Mutating an antibody Fv against a transcriptional regulator

The target is a transcriptional regulator, possibly just one domain of it: MTLTDASRHPFSDHPHAPASTCSAEHPESTVIRDVLSRLGDKWSLLVIGLLHDRSLRFTELQRRIDGISHRMLTQTLRSLERDGLVSRTSYPEIPPRVEYAATPLGRSLAEPVLGLVGWAAEHHAEIDAAREAYDGA

The starting Fv has a heavy chain (HC) and a light chain (LC), each numbered sequentially: VH: QVQLVQSGSELKKPGASVKVSCKASGYNLNNVLIHWVRQAPGQGLEWMGWILWGPEITTYADDFKGRFVFSLDTSVSTAYLQISSLKAEDTAVYYCARVDDKTKQFAYWGQGTLVTVSS VL: DIVMTQSPLSLPVTPGEPASISCKSSQSPPSDELANYLFAWYLQKPGQSPQLLIYWASNRASGVPDRFSGSGSGTDFTLKISRVEAEDVGVYYCKQQLFRVAFGQGTKLEIK

Predicted starting complex, target first:
């Protein structure tokens, strides 16, 4: 059984650096993981895809993203704004008009995001079929 | 069956706008891409970009960023291509198309809409 | 962006004779482990919308006669018509897709 336990070697023998110390070892790997973890949710990618070429109000974003709650969209926009990928602009109207748009940094992310969105739209049936086969086994 | 039916030909002057429609019949269109393809007279096919049915996420080929705008009206199952500030070089047939899931290719095309721009 | 270069651009053919159209891509199309390339051929007959002939580089679309065949790998792809008929007149386009769609410039097949 020792060889079966060797399956733990790739991960258990490579201790994760404590979060407090990982900043000193490999800055590139920490940055990549941080970016991917923050952008790896579906709401962030859809919002980037919607905003890369236009400004939209909150209600317009919510309408266009089926299944997103007000709370989830609020959290997503806040996170993207914090990352410098989305900007929020308030126009002095009554009531104030608030719009969201991609920053230059956010727009630089658009091509890989649009590639992923387009792939998902055109290949989801293959994924659905694979899931059905798996679940029926 | 999947059908794409486009609006009729248009004759416009330079500087005007045009809005081409592409009505998709039948099925639930959520998460389907509608592609737009241009063909100038005597020229080949040029891919213009796509719009995602539902959230209306868009992509434009580089030559079509700016004056070309894709949109949807889901209440009538219709995609639109709007071209503003028309130029003579915008004279072309404009097609909508969508991918067939089995072939992963444009198996469904609209009949095309001729837009003519002349003074 | 991906550039698709077809040759010849004009192809006059005597009925009953074979025809061959080449398409060279600036980048290899996506493929699976079995070399099934995401690559297609279309025919646009006079006055009509384009119609799909070949997908995955070598598979005939539904209703396409077996005189049409596709082949190729990497960046070089070929459409062959074993015996040209009058109904085959039109413009043939190659197409591939990576993130964006690219068409070849077209090959006009005519009966001479």
């Amino acid at each position: 059984m020792t060889l079966t336990d060797a399956s733990r070697h790739p991960f258990s023998d490579h201790p994760h650096a404590p979060a407090s110390t990982c900043s000193a070892e490999h800055p590139e790997s920490t940055v990549i993981r941080d970016v991917l973890s923050r952008l790896g949710d579906k709401w962030s990618l859809l919002v980037i895809g919607l905003l890369h070429d236009r400004s939209l109000r909150f209600t317009e974003l919510q309408r266009r993203i089926d299944g997103i709650s007000h709370r989830m969209l609020t959290q997503t926009l806040r996170s993207l704004e914090r990352d410098g990928l989305v900007s929020r602009t308030s126009y002095p109207e009554i009531p104030p008009r608030v719009e969201y748009a991609a920053t230059p940094l956010g727009r630089s992310l658009a091509e890989p995001v649009l590639g992923l969105v387009g792939w998902a739209a055109e290949h989801h049936a293959e994924i659905d079929a694979a899931r059905e086969a798996y679940d029926g086994a | 069956q999947v059908q794409l039916v486009q609006s009729g030909s248009e004759l416009k002057k330079p500087g005007a706008s045009v809005k081409v429609s592409c009505k998709a019949s039948g099925y639930n269109l959520n998460n389907v891409l509608i592609h737009w393809v241009r063909q100038a007279p005597g020229q080949g096919l040029e891919w213009m970009g796509w719009i995602l049915w539902g959230p209306e996420i868009t992509t434009y080929a580089d030559d079509f960023k700016g004056r070309f705008v894709f949109s949807l009206d889901t209440s009538v199952s219709t995609a639109y291509l709007q071209i503003s500030s028309l130029k003579a070089e915008d004279t072309a047939v404009y097609y909508c198309a969508r991918v067939d899931d089995k072939t992963k290719q444009f198996a469904y095309w609209g009949q095309g809409t001729l837009v003519t721009v002349s003074s | 962006d991906i550039v698709m270069t077809q040759s010849p651009l004009s192809l006059p053919v005597t009925p009953g004779e074979p025809a061959s159209i080449s398409c060279k891509s600036s980048q290899s199309p996506p493929s699976d482990e079995l070399a099934n390339y995401l690559f297609a051929w279309y025919l646009q007959k006079p006055g009509q919308s384009p119609q799909l002939l070949i997908y995955w580089a070598s598979n005939r679309a539904s209703g396409v006669p077996d005189r049409f065949s596709g082949s190729g790998s990497g960046t070089d792809f070929t459409l062959k018509i074993s015996r040209v008929e009058a109904e085959d007149v039109g413009v043939y386009y190659c197409k591939q897709q990576l993130f964006r769609v690219a068409f070849g410039q077209g090959t006009k097949l005519e009966i001479k």

Every structure and binding outcome here is a prediction drawn from a modeled interface, not a measurement.

The first candidate carries HC Ala107→Gly in CDR-H3, and predicted affinity rises. Neither residue makes steady contact with the target, but elsewhere HC Glu56 gains a salt bridge with target Arg63, and LC Tyr37 gains a hydrogen bond to target His123. The effect is probably indirect, with the more flexible glycine letting the loops settle differently. This candidate becomes the incumbent, the best design so far, on which new mutations are made and judged.

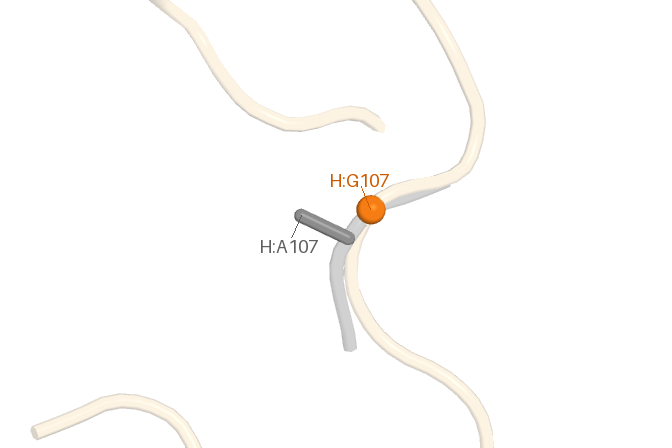
HC Ala107→Gly, with the old side chain in gray and the new in orange; target residues, blue in the close-ups, are too distant to appear here. The close-ups each come from a single predicted structure, whose polar contacts are dashed; the text goes by what most predictions agree on, which may be fewer bonds.

LC Pro30→Leu, in CDR-L1, leaves predicted affinity about level. Neither side chain has a steady partner on the target. HC Glu56 loses its salt bridges with target Arg63 and Arg64, and HC Lys104 stops packing against target Glu126, which suggests that these contacts contribute little. The incumbent stays.

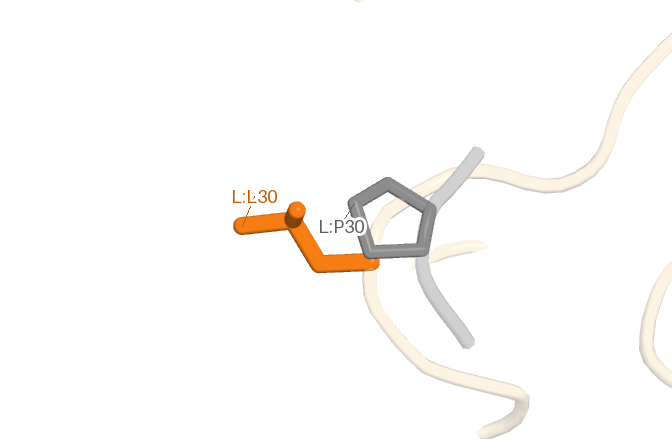
LC Pro30→Leu, with no target residue near enough to draw.

With LC Gln97→Lys in CDR-L3, predicted affinity rises. The incumbent's glutamine only grazes target Glu122, whereas lysine forms a salt bridge with it. Pairing a positive charge with this helix-borne carboxylate is the likely benefit, although HC Glu56 also gains a backbone hydrogen bond to target Arg54. The lysine is carried forward.

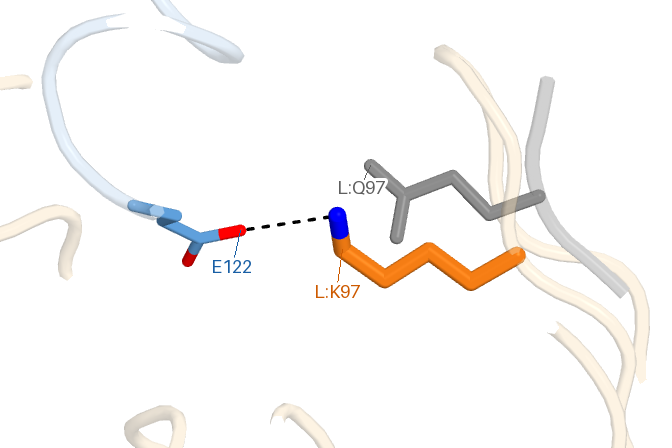
LC Gln97→Lys beside target Glu122.

HC Leu52→Met, in CDR-H2, is computed to be unfavorable. Leucine lightly brushes target Val117 and Ala121, while methionine packs against Val117. That closer contact does not explain the loss, though the compact, branched leucine may fit the space better than a longer, flexible chain. Leucine stays.

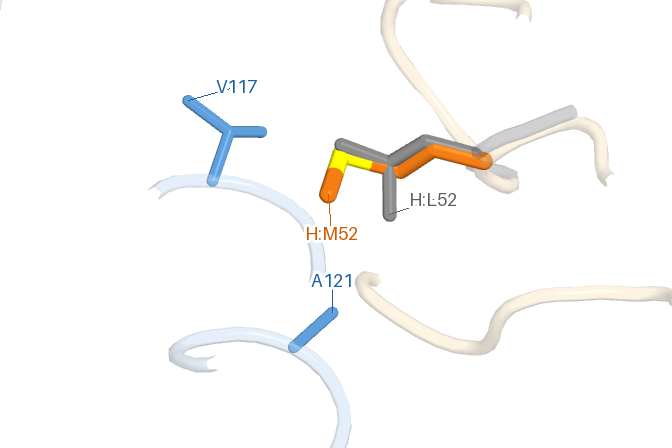
HC Leu52→Met near target Val117 and Ala121.

At the same position, HC Leu52→Trp makes predicted affinity fall. The indole rests against target Leu46, Val117 and Ala121, well beyond leucine's light touch, and LC Phe99 gains packing with target Glu111 and Leu114. More contact need not mean a better fit: accommodating the ring may cost more than it returns. The incumbent is unchanged.

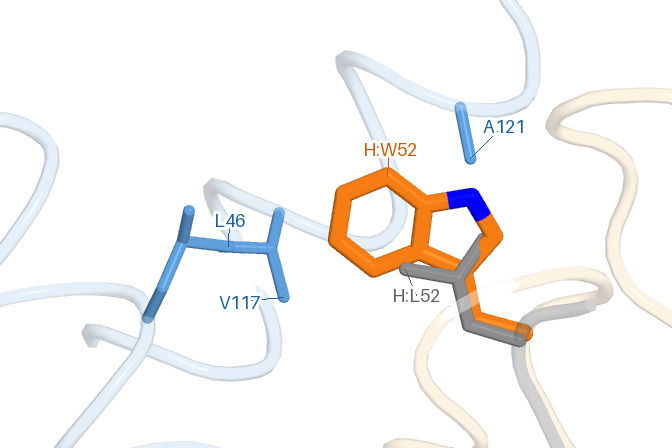
HC Leu52→Trp with target Leu46, Val117 and Ala121.

The next candidate combines HC Pro55→Asp, HC Ile57→Tyr and HC Thr58→His in CDR-H2, and predicted affinity falls steeply. In the incumbent, HC Pro55 lies against target Arg64, and HC Ile57 sits on target Leu46, Gly49 and Leu50. HC Thr58 hydrogen-bonds to target Asp53 and Arg54 and makes a backbone hydrogen bond to target His52. The candidate has no reliable bound structure, so its contacts are unknown. Added charge and bulk may disrupt this closely fitted loop, but no single mutation can be blamed, and none is kept.

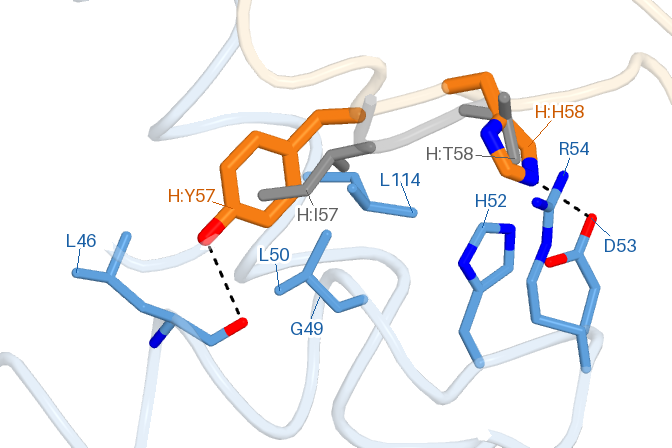
HC Ile57→Tyr and HC Thr58→His with target Leu46, Gly49, Leu50, His52, Asp53, Arg54 and Leu114.

HC Leu52→Lys is computed to be strongly unfavorable. The complex can no longer be modeled with confidence. Leucine's neighbors, target Val117 and Ala121, are nonpolar, so lysine would plausibly have to shed water without finding a countercharge. Leucine is retained.

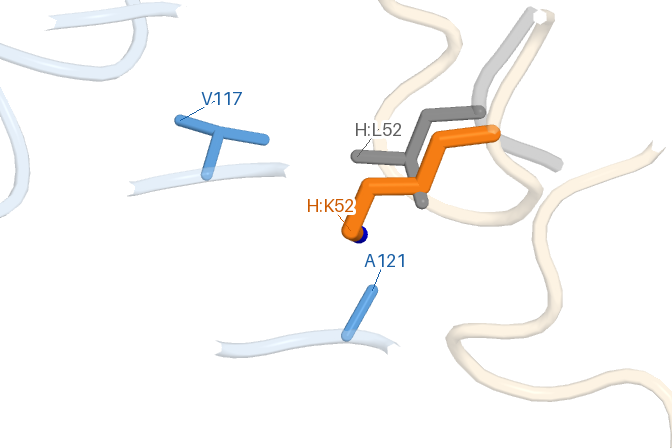
HC Leu52→Lys near target Val117 and Ala121.

With HC Ile57→Arg, predicted affinity falls sharply. No dependable binding arrangement emerges to replace isoleucine's packing on target Leu46, Gly49 and Leu50. Because glycine has no side chain, it can leave a shallow hollow among the leucines, which likely suits a compact hydrocarbon far better than a long, charged arginine. The incumbent stands.

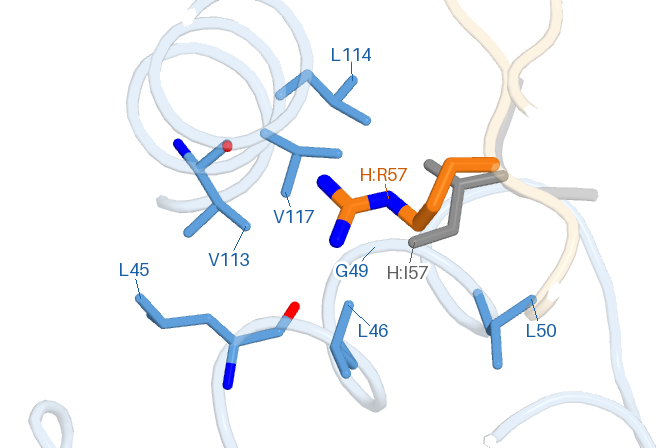
HC Ile57→Arg, laid onto the incumbent's pose, among target residues including Leu46, Gly49, Leu50 and Val117.

HC Leu52→Tyr, HC Ile57→Phe and HC Thr58→Ile together are computed to be highly unfavorable. The tyrosine packs against target Ala121, which leucine only brushes. The phenylalanine keeps the contacts with target Leu46, Gly49 and Leu50 and adds Leu114 and Val117. Isoleucine at HC position 58 preserves the backbone hydrogen bond to target His52 but, lacking threonine's hydroxyl, loses the bonds to target Asp53 and Arg54. Those lost bonds or crowding by the rings could be responsible; this candidate cannot separate them, and it is dropped.

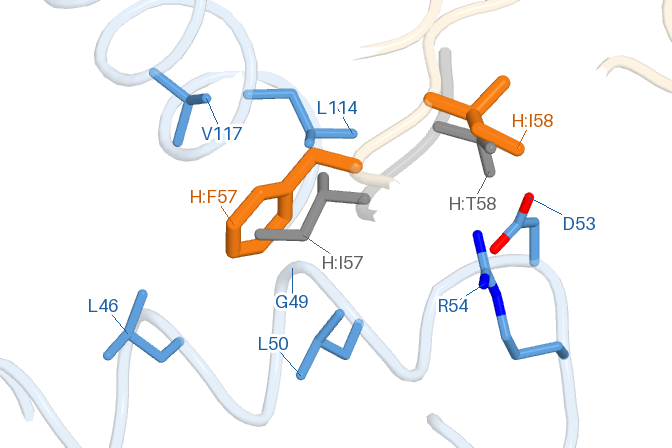
HC Ile57→Phe and HC Thr58→Ile with target Leu46, Gly49, Leu50, Asp53, Arg54, Leu114 and Val117.

In CDR-H1, HC Leu33→Gly brings a large fall in predicted affinity. Leucine covers target Gly118, Ala121 and Glu122 along one face of a helix, and without it the Fv cannot be placed confidently. Removing the side chain probably leaves a gap that the small target residues cannot fill, and may also loosen the loop. The mutation is discarded.

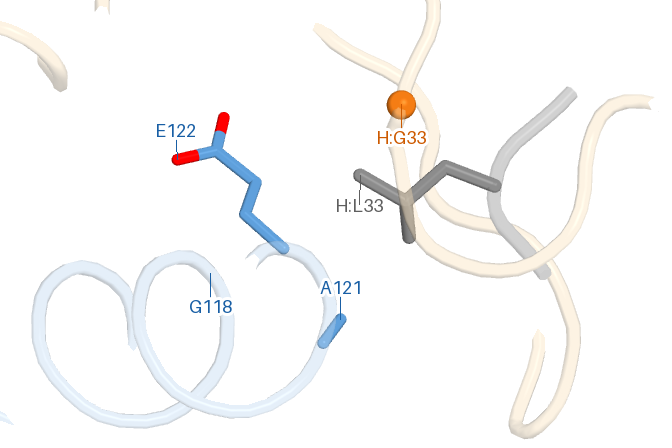
HC Leu33→Gly facing target Gly118, Ala121 and Glu122.

HC Leu33→Asp is likewise computed to be strongly unfavorable, with no trustworthy model of the complex. Aspartate lacks leucine's nonpolar bulk and would bring a negative charge close to target Glu122, so poor packing may be compounded by repulsion. The incumbent keeps its leucine.

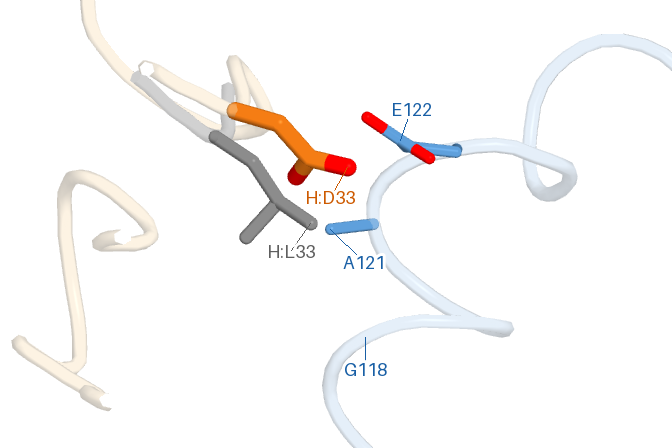
HC Leu33→Asp, laid onto the incumbent's pose, with target Gly118, Ala121 and Glu122.

Back in CDR-H2, the next candidate carries HC Pro55→Ile, and predicted affinity rises. Where proline leans on target Arg64, isoleucine packs against target Leu46 and Leu50, joining HC Ile57 on the hydrophobic patch. HC Ile57 also reaches target Val117, and HC Thr59 meets target Leu114. Meanwhile, target Glu122 loses its packing with HC Leu33 and its hydrogen bond with HC His35, and HC Lys104 no longer packs against target Glu126. Better burial of the target's leucines seems to outweigh these losses. This is the new incumbent.

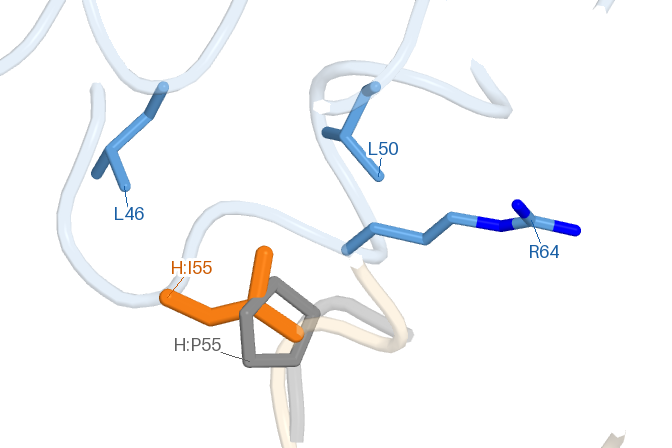
HC Pro55→Ile with target Leu46, Leu50 and Arg64.

The combination of HC Asn31→Tyr in CDR-H1, HC Asp100→Glu in CDR-H3 and LC Leu38→Asn in CDR-L1 is computed to be favorable. The tyrosine, like the asparagine it replaces, only skims target Ala121 and His124, and the other positions have no steady target contact before or after. Elsewhere, LC Phe99 gains packing with target Glu111 and Leu114. The mutated residues' own contacts do not explain the gain, and none can be credited alone. All three pass into the incumbent.

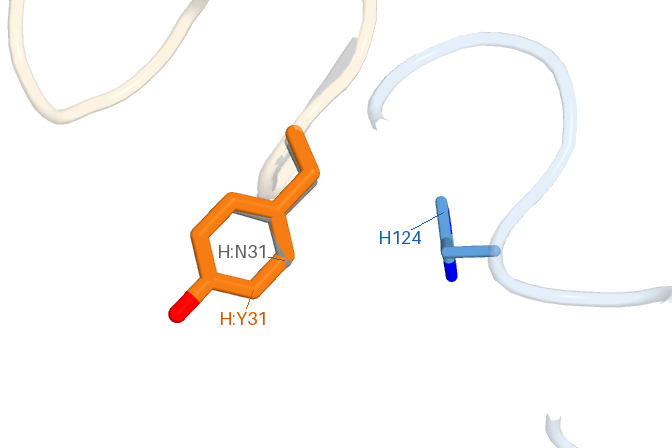
HC Asn31→Tyr near target His124.

When HC Leu52→Arg, HC Ile57→Glu and LC Lys97→Tyr are made together, predicted affinity falls a long way. No bound arrangement is predicted reliably. The HC mutations put charges where nonpolar side chains face target Leu46, Gly49, Leu50, Val117 and Ala121, while the LC mutation removes the charge that pairs with target Glu122. Any of these could hurt, and none is adopted.

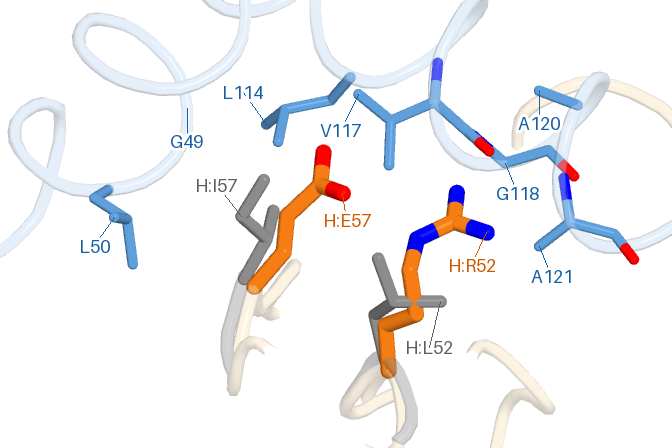
HC Ile57→Glu and HC Leu52→Arg, laid onto the incumbent's pose, with target residues including Gly49, Leu50, Val117 and Ala121.

HC Leu33→Phe is computed to be very unfavorable. The incumbent's leucine rests on target Ala121, whereas the candidate yields no convincing complex. Phenylalanine is hydrophobic too, so its larger, rigid ring may simply not fit against the helix. Together with glycine and aspartate, it suggests that this site needs both leucine's size and its nonpolar character. Leucine remains.

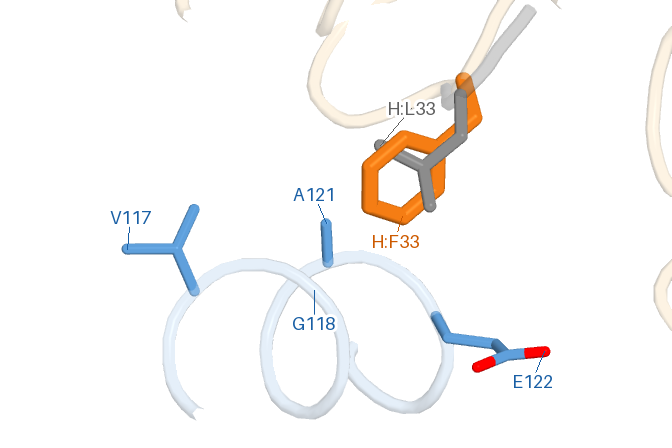
HC Leu33→Phe with target Val117, Gly118, Ala121 and Glu122.

With HC Ile57→Lys, HC Thr59→Ser and LC Tyr37→Trp, predicted affinity falls heavily. In the incumbent, HC Ile57 is packed against target Leu46, Gly49, Leu50 and Val117, while HC Thr59 and LC Tyr37 make only glancing contact with target Leu114 and His123, respectively. The candidate's placement is too uncertain to assign contacts. Lysine on the hydrophobic patch is a reasonable suspect, given the result for arginine alone, but it is not isolated here. The incumbent holds.

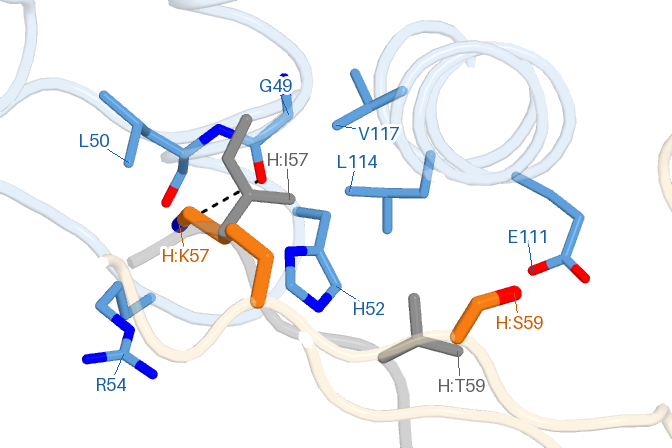
HC Ile57→Lys and HC Thr59→Ser with target residues including Gly49, Leu50, Leu114 and Val117.

The best design overall carries HC Asn31→Tyr, HC Pro55→Ile, HC Asp100→Glu, HC Ala107→Gly, LC Leu38→Asn and LC Gln97→Lys. Its predicted affinity is far above that of the starting Fv, and its interface is modeled with confidence.

Its sequence is: VH: QVQLVQSGSELKKPGASVKVSCKASGYNLNYVLIHWVRQAPGQGLEWMGWILWGIEITTYADDFKGRFVFSLDTSVSTAYLQISSLKAEDTAVYYCARVEDKTKQFGYWGQGTLVTVSS VL: DIVMTQSPLSLPVTPGEPASISCKSSQSPPSDELANYNFAWYLQKPGQSPQLLIYWASNRASGVPDRFSGSGSGTDFTLKISRVEAEDVGVYYCKQKLFRVAFGQGTKLEIK

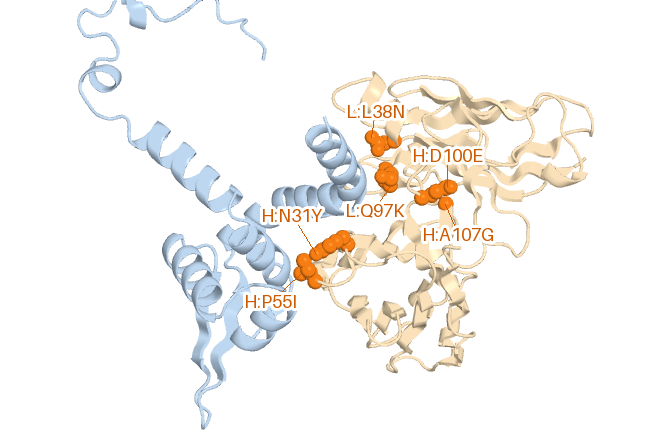
The whole final complex, with the target in pale blue, the binder in pale orange and the side chains that differ from the start as orange spheres.

Against this target, the predictions favor a core of medium-sized aliphatic side chains. HC Ile55 and HC Ile57 cover the patch around target Leu46 and Leu50, while HC Leu33 rests on target Ala121. HC Leu52 is preferred to every replacement tried, despite its light contact. The aromatic HC Trp50 and LC Phe99 extend the packing along the helix from target Glu111 to Gly118, though neither is tested by mutation.

Around that core, the predictions favor matched polar partners, most clearly a positive charge at LC position 97 opposite target Glu122. The final model also pairs HC Lys104 with target Glu126 and LC Arg100 with target Glu111. HC Thr58 hydrogen-bonds along target His52, Asp53 and Arg54, and HC Glu56 adds a backbone bond to Arg54, although no candidate isolates the value of these pairings.

The predictions argue against charge at HC positions 33, 52 and 57, against longer or bulkier side chains at HC position 52, and against either removing or enlarging the side chain of HC Leu33. Residues away from the interface can help indirectly, but within it, well-matched size and chemistry appear to matter more than added contact.